The target was a nitrile hydratase alpha/thiocyanate hydrolase gamma domain-containing protein from Paenibacillaceae, or one domain of it, with the sequence: MSINQMHMNQIVQRAWEDATFKEKLLADPKAAIKELLGISIPDHIQLTTIEEKLNQYVLVLPPNPSEVVKDTPVAKKGVWH

The starting binder was an antibody Fv with the sequence: VH: QVQLVQSGAEVKKPGSSVKVSCKASGGSIKKLLISWVRQAPGQGLEWMGWIYPASKLTNYAQKFQGRVIITADESSNTAYMELNSLKSEDTAVYYCAKTEIDLLDILFFNPLGYLDIWGQGTMVTVSS VL: DIVLTQTPLSLPVSLGDQASISCRSSQSLLDSDSSNSLHWYLQKPGQSPKLLIYKVSNRASGVPDRFSGSGSGTDFTLKISRVEAEDLGVYFCSQESDDDTITFGAGTKLELK

Structure prediction before any mutation:
Amino acid sequence: MSINQMHMNQIVQRAWEDATFKEKLLADPKAAIKELLGISIPDHIQLTTIEEKLNQYVLVLPPNPSEVVKDTPVAKKGVWH
Amino acid sequence: QVQLVQSGAEVKKPGSSVKVSCKASGGSIKKLLISWVRQAPGQGLEWMGWIYPASKLTNYAQKFQGRVIITADESSNTAYMELNSLKSEDTAVYYCAKTEIDLLDILFFNPLGYLDIWGQGTMVTVSS
Amino acid sequence: DIVLTQTPLSLPVSLGDQASISCRSSQSLLDSDSSNSLHWYLQKPGQSPKLLIYKVSNRASGVPDRFSGSGSGTDFTLKISRVEAEDLGVYFCSQESDDDTITFGAGTKLELK
């Protein structure tokens, strides 16, 4: 299990155990992650949490590859967990 | 630029333990993924494990699981590798090294495991 | 568990020669979380290893452009266009697995004939 997966498991497990933490994670994920893991995410990063629900689907639209930004900076190892 | 300075050489008897230190300067150890790598005389490199001090997560190579303990002390900006139940085969130079990473790697992507800064090495000799 | 096989284990050269070192992975590095996780280090006599090439083909800071890396999948190559005396030593390839473990090749010793 990779370190990013270990961190994700900690976040998810805490959200399942603690409804107050879950509400914080959905509303302000950076503050929730700082509280749980002690990791401060910089202001320029946008982080959104979406809770999976029955019969609810999320369509993620990637950027148009013809735009200015090529070799997207978030595609390091090509892993999007 | 981060620098890693290790503790001095050690001579140990079989069955004892050794604890090697790795002090970071030029940056906080909390922002580093610190690996330990050893090299027996005349042989290649062998990865032992890493620590991410900010979240205190560790990962050990299967060969060393149960004998190695990697820790960090944020107040002294120092990582440690302790190897227990020493054998003559553990005679090696022990290196600490850091991985070039950012927060997105630690949280969202699998970090790349290249070791961009290495300590000077610590010779550990195990003999009766 | 990925095994990295370096060939040759010893590479005798004359100064000014082109040198080529191979690293072969037991499993393809394509289409995995660890894609492009193949790196090269140089250990000069009596020194710590130093990062030479990261992510297959990127030179580390201060590495001369006579060094180049290439490859994909299972087959990777480090080339030195004109060997200089400072290039002598042992070259190691490495990779990171999907569980953040690191493995090294056995090393290739670049030495004078």

The site combined helical target residues, including I3, M6 and H7, with a largely hydrophobic loop region containing I39, I41, P42, I45 and L47. Heavy-chain CDR-H2 lay against the helical residues, CDR-H3 spanned both regions, and light-chain CDR-L3 met the target's N-terminus. Residues are numbered sequentially along each chain, not by an antibody scheme. All structures and outcomes were computed, and none was confirmed by experiment. Each substitution was made on the best design so far, termed the working design.

## Trial 1: heavy-chain S55D

The predicted effect of heavy-chain S55D on affinity was detrimental. In CDR-H2, S55 had rested against target H7 and hydrogen-bonded to it, whereas the variant could not be placed reliably. The larger, charged aspartate may have fitted this close polar contact poorly, and serine was retained.

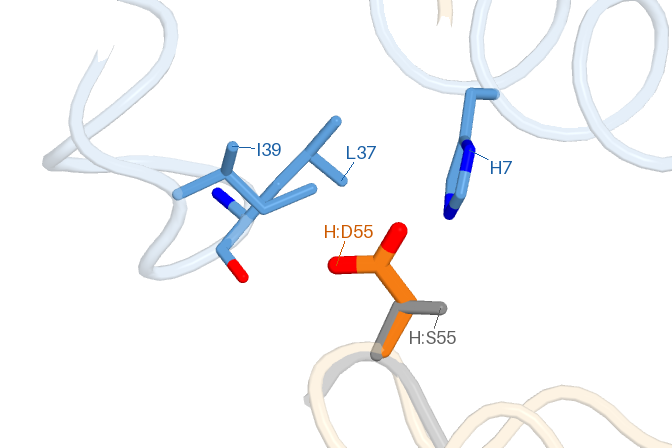
Heavy-chain S55D laid onto the earlier design's pose, with the old side chain in gray, the new one in orange, and target H7, L37 and I39 in blue. Only one of the repeated predictions is pictured each time, with dashes for its possible hydrogen bonds; some don't hold up in repeat predictions, and the text doesn't count them.

## Trial 2: heavy-chain W50Y

The heavy-chain W50Y variant was predicted to be as good a binder as the working design. Tyrosine covered target I3 as tryptophan had, and heavy-chain L57 gained contact with target Q10. Either aromatic ring apparently sufficed at this CDR-H2 position, and the substitution was not adopted.

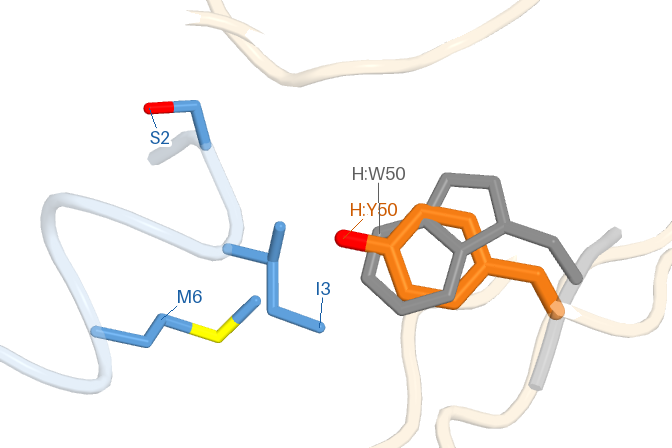
Heavy-chain W50Y with target S2, I3 and M6.

## Trial 3: heavy-chain S55N

Modeling suggested that, upon heavy-chain S55N, the binder lost affinity for the target. Serine's hydrogen bond to target H7 gave way to an uncertain binding mode, so S55 stayed. Because neutral asparagine shared the outcome of aspartate, size or hydrogen-bond geometry seemed a likelier cause than charge alone.

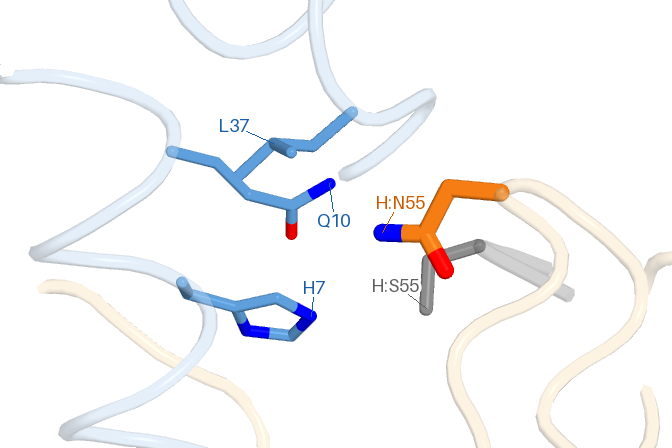
Heavy-chain S55N with target H7, Q10 and L37.

## Trial 4: heavy-chain D102S

With heavy-chain D102S, computed affinity was neither raised nor lowered relative to the working design. Neither residue at this CDR-H3 position engaged the target consistently, which may explain why the charge was dispensable. Heavy-chain L107 lost its contact with target I39 at no evident cost, and D102 was kept.

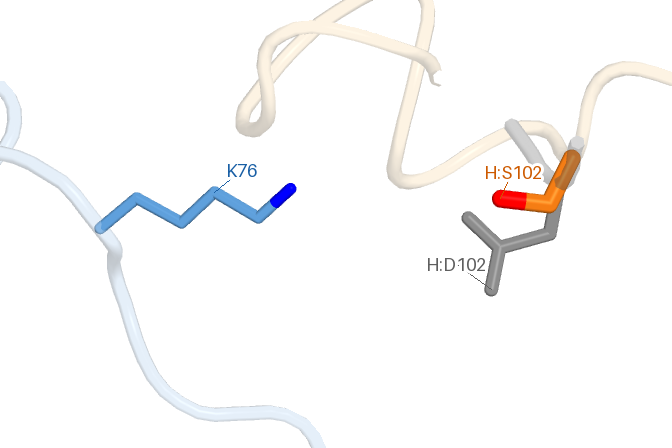
Heavy-chain D102S with target K76.

## Trial 5: heavy-chain F108Q

Heavy-chain F108Q had a detrimental effect on predicted affinity and was discarded. The CDR-H3 phenylalanine had lain against target L47, but no dependable complex emerged with glutamine. A flexible polar amide was presumably a poor partner for the leucine's hydrocarbon surface.

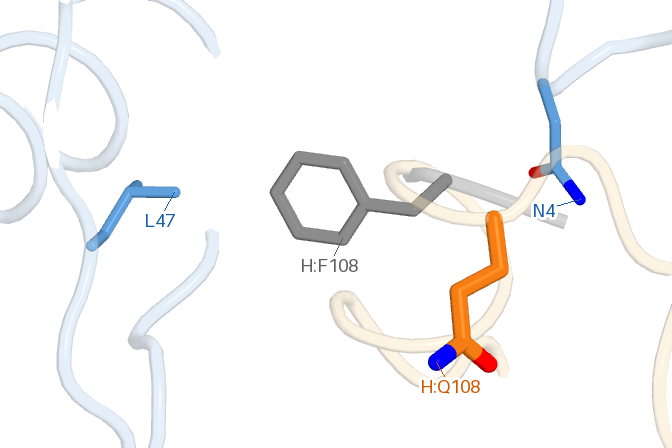
Heavy-chain F108Q with target N4 and L47.

## Trial 6: heavy-chain F108N

The heavy-chain F108N variant was modeled as a worse binder than the working design, which remained unchanged. The variant's position on the target was uncertain. Asparagine, polar like glutamine and shorter still, probably could not replace the ring's packing against target L47.

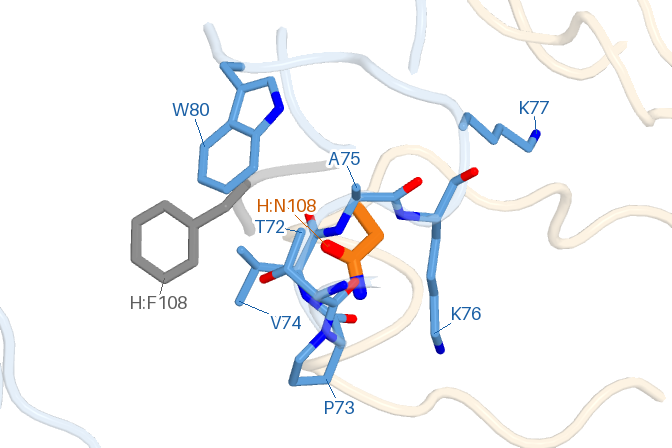
Heavy-chain F108N laid onto the earlier design's pose, with target residues including P73, K76, K77 and W80.

## Trial 7: heavy-chain L107D

Upon heavy-chain L107D, the binder was predicted to lose affinity. This CDR-H3 leucine had bridged target H7 in the helix and I39 and I41 in the loop, while the variant had no well-defined docking arrangement. Removing water from a carboxylate beside isoleucines would probably be costly, and leucine was retained.

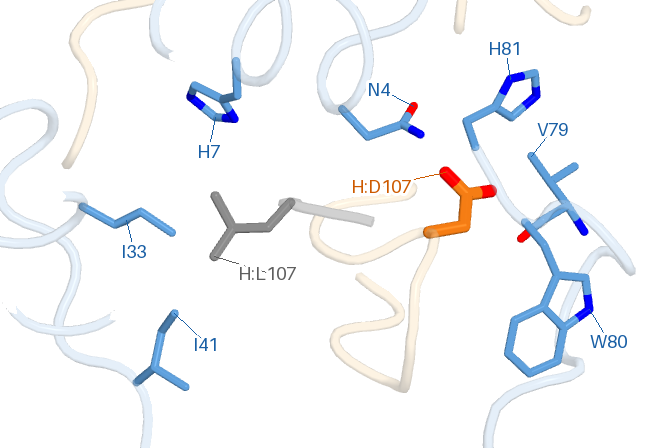
Heavy-chain L107D laid onto the earlier design's pose, with target residues including H7, I33 and I41.

## Trial 8: heavy-chain F108Y

The expected effect of heavy-chain F108Y on affinity was detrimental, and it was not carried forward. Although tyrosine preserved the ring that had met target L47, the complex could no longer be modeled with confidence. Aromaticity alone thus seemed insufficient, perhaps because the hydroxyl added length or polarity where neither was tolerated.

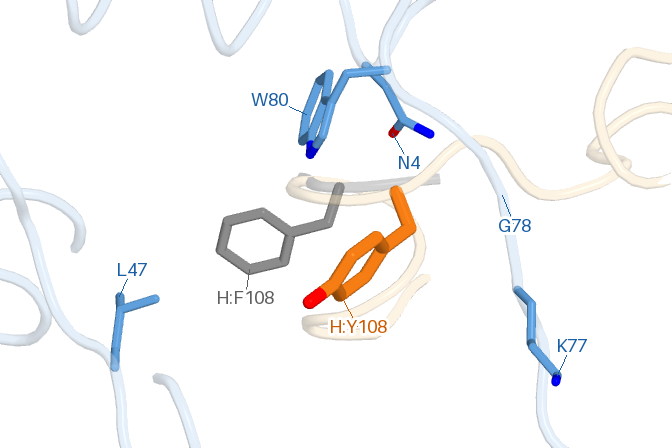
Heavy-chain F108Y with target N4, L47, K77, G78 and W80.

## Trial 9: heavy-chain I106L

The heavy-chain I106L variant was predicted to be a better binder than the working design. In CDR-H3, isoleucine had touched target I3 and formed a backbone hydrogen bond to target H7. Leucine preserved that bond but packed against target H7 and I39 instead. Heavy-chain L107 exchanged target H7 for I33, and heavy-chain W50 gained contact with target M6.

Moving the side-chain branch one carbon away from the backbone may have let the same hydrophobic volume settle better between helix and loop. The variant became the working design.

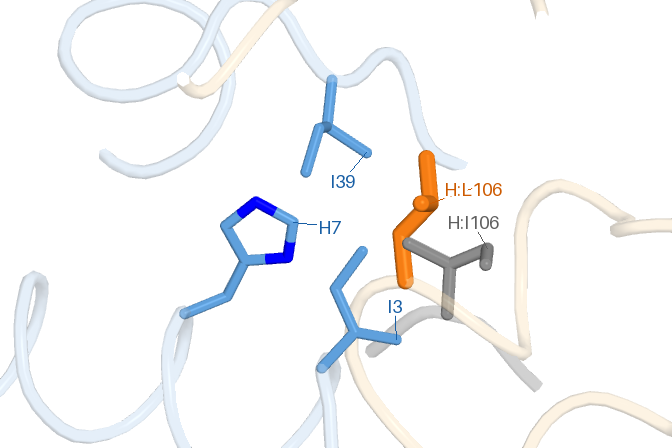
Heavy-chain I106L with target I3, H7 and I39.

## Trial 10: heavy-chain L106Y

Modeling suggested that heavy-chain L106Y cost the binder a great deal of affinity. Leucine had fitted against target H7 and I39, whereas tyrosine yielded no trustworthy placement. A space that accepted both aliphatic isomers was plausibly too tight for a rigid ring with a polar tip, and L106 stayed.

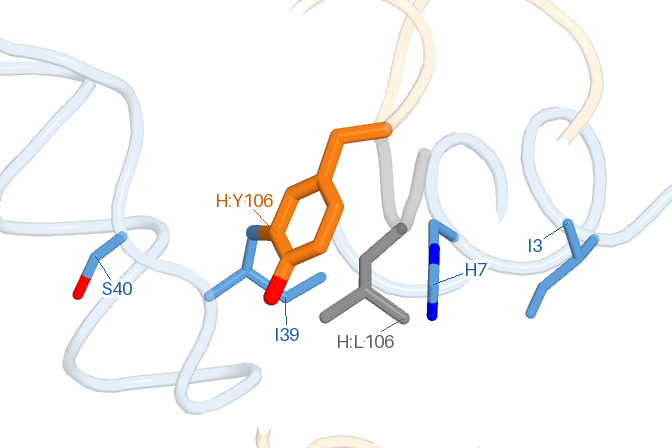
Heavy-chain L106Y with target I3, H7, I39 and S40.

## Trial 11: heavy-chain L57A

Heavy-chain L57A neither raised nor lowered predicted affinity. The CDR-H2 leucine had leaned on target M6 and H7, while alanine only grazed these residues and target I3. That packing therefore appeared to contribute little, although the working design kept L57.

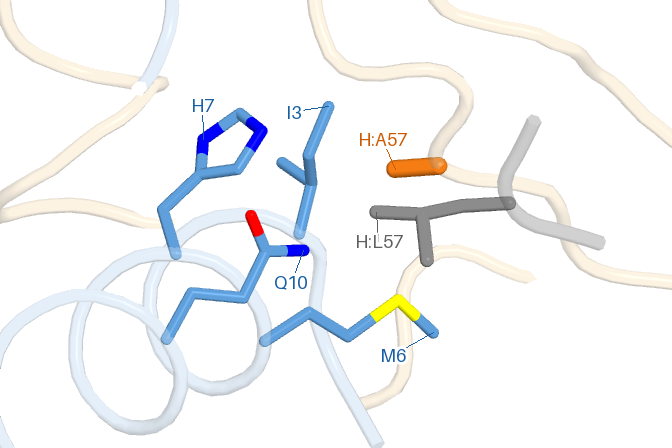
Heavy-chain L57A with target I3, M6, H7 and Q10.

## Trial 12: heavy-chain F108L

The computed effect of heavy-chain F108L on affinity was strongly detrimental. In the working design, F108 contacted target W80 as well as L47, but the leucine variant found no reliable orientation. Together with the amide and tyrosine variants, this suggested a need for a flat, wholly nonpolar ring that hydrophobicity alone could not meet. Phenylalanine was retained.

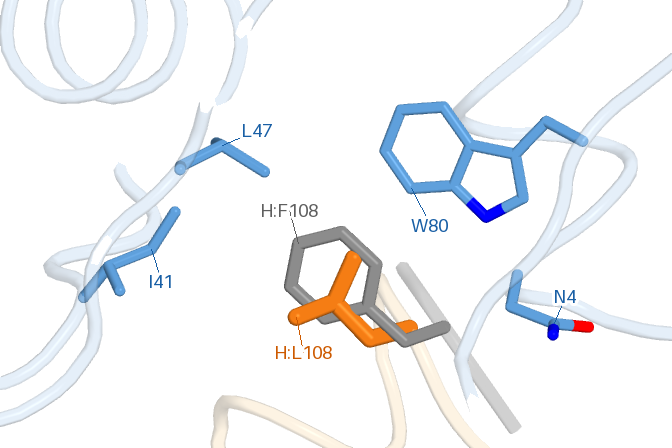
Heavy-chain F108L with target N4, I41, L47 and W80.

## Trial 13: heavy-chain L103W

The heavy-chain L103W variant was modeled as a far better binder than the working design. At this CDR-H3 position, leucine had contacted target I39 and P42, whereas tryptophan lay across I41, P42 and I45. Neighboring heavy-chain L104 left target I45 for P73 and K77, and light-chain D100 gained a hydrogen bond to target S2.

Aromatic faces pack well against proline, and the broad indole probably covered this hydrophobic loop more fully, though the accompanying rearrangements may also have helped. L103W joined I106L in the working design.

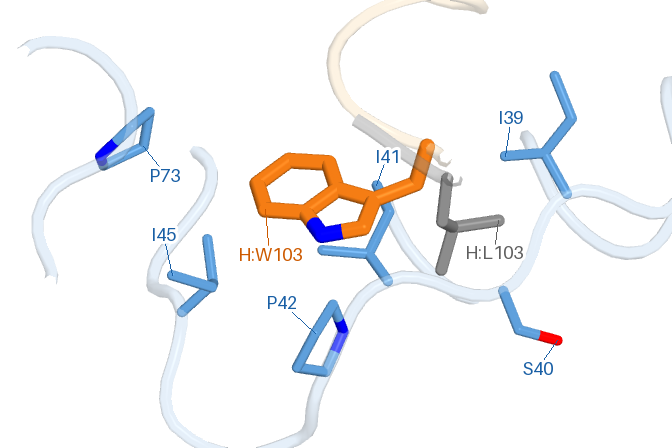
Heavy-chain L103W with target I39, S40, I41, P42, I45 and P73.

## Trial 14: heavy-chain Y52F

Modeling suggested that, upon heavy-chain Y52F, the binder retained its affinity. Both rings at this CDR-H2 position sat against target I3 and H7, implying that the hydroxyl mattered little. Heavy-chain L57 gained contact with target Q10, while heavy-chain W50 and I101 lost theirs with target M6 and I3, respectively. The substitution was not adopted.

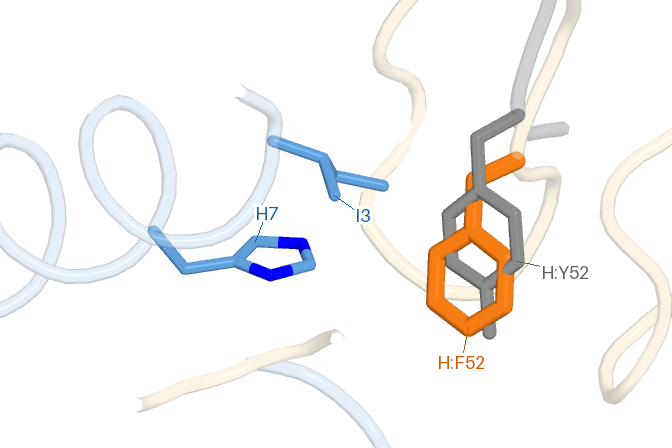
Heavy-chain Y52F with target I3 and H7.

## Trial 15: light-chain S34D

With light-chain S34D, expected affinity was no higher or lower than that of the working design. Neither serine nor aspartate made lasting contact with the target from this CDR-L1 position, so the added charge probably had little to act on. Light-chain D99 lost contact with target M1 without apparent penalty, and S34 was kept.

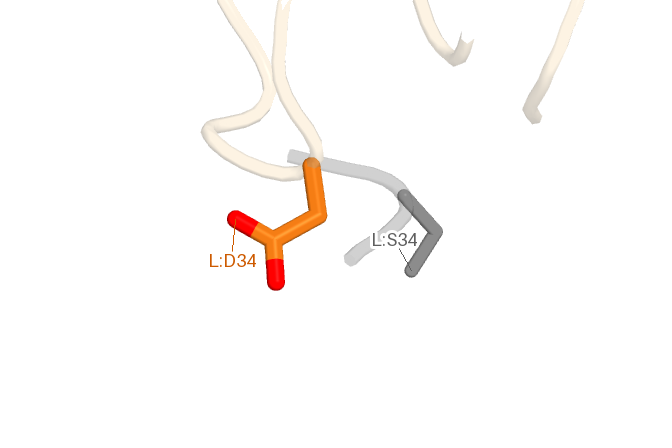
Light-chain S34D, with no target residue near enough to be drawn.

## Trial 16: heavy-chain N110G

The predicted effect of heavy-chain N110G on affinity was beneficial. The CDR-H3 asparagine had hydrogen-bonded to target S2 and N4, while glycine merely brushed S2, I3, N4 and K77. A backbone hydrogen bond to target N4 passed from heavy-chain F109 to F108. Heavy-chain D102 lost a salt bridge with target K77, and heavy-chain P111 lost contact with target I3.

These changes, mostly losses, did not explain the improvement. Glycine may have allowed a more favorable loop conformation, and the substitution was carried forward.

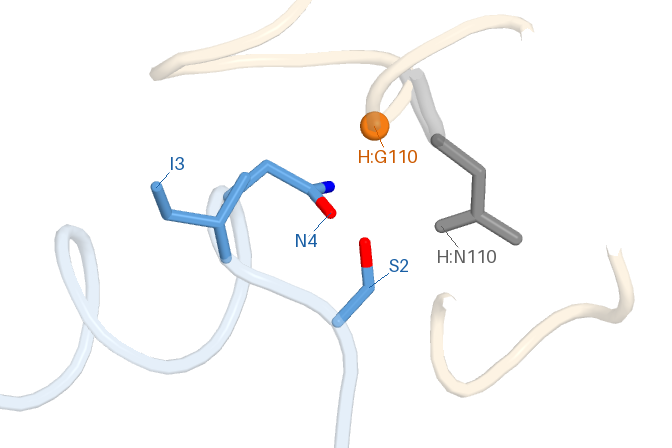
Heavy-chain N110G with target S2, I3 and N4.

## The final design and the target's preferences

The best design combined heavy-chain I106L, L103W and N110G. Its interface was modeled with confidence, and it was predicted to bind far better than the starting Fv. Its sequence was: VH: QVQLVQSGAEVKKPGSSVKVSCKASGGSIKKLLISWVRQAPGQGLEWMGWIYPASKLTNYAQKFQGRVIITADESSNTAYMELNSLKSEDTAVYYCAKTEIDWLDLLFFGPLGYLDIWGQGTMVTVSS VL: DIVLTQTPLSLPVSLGDQASISCRSSQSLLDSDSSNSLHWYLQKPGQSPKLLIYKVSNRASGVPDRFSGSGSGTDFTLKISRVEAEDLGVYFCSQESDDDTITFGAGTKLELK

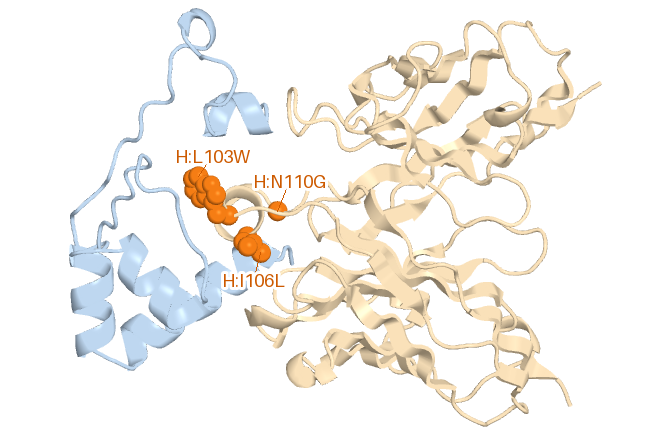
The whole final complex, with the target in pale blue, the binder in pale orange, and side chains differing from the start as orange spheres.

The predictions favored an interface carried by a hydrophobic, closely fitted heavy-chain CDR-H3. This meant tryptophan at 103 over target I41, P42 and I45, leucine at 106 against target H7 and I39, and leucine at 107 among target I33, I39 and I41, with glycine preferred to asparagine at 110. Phenylalanine at 108 outperformed every replacement tried, although its only clear contact in the final complex was a backbone hydrogen bond to target N4, leaving the ring's exact role uncertain.

In heavy-chain CDR-H2, the models favored a small serine at 55 beside target H7 and accepted either aromatic residue tried at 50 and 52, over target I3. Light-chain D99 and D100 met the target's N-terminus but were not varied, while the substitutions at heavy-chain 57 and 102 and light-chain 34 made little difference. The heavy-chain changes that the predictions argued against were aspartate or asparagine at 55, a bulky tyrosine at 106, a negative charge at 107, and polar or aliphatic replacements for the ring at 108.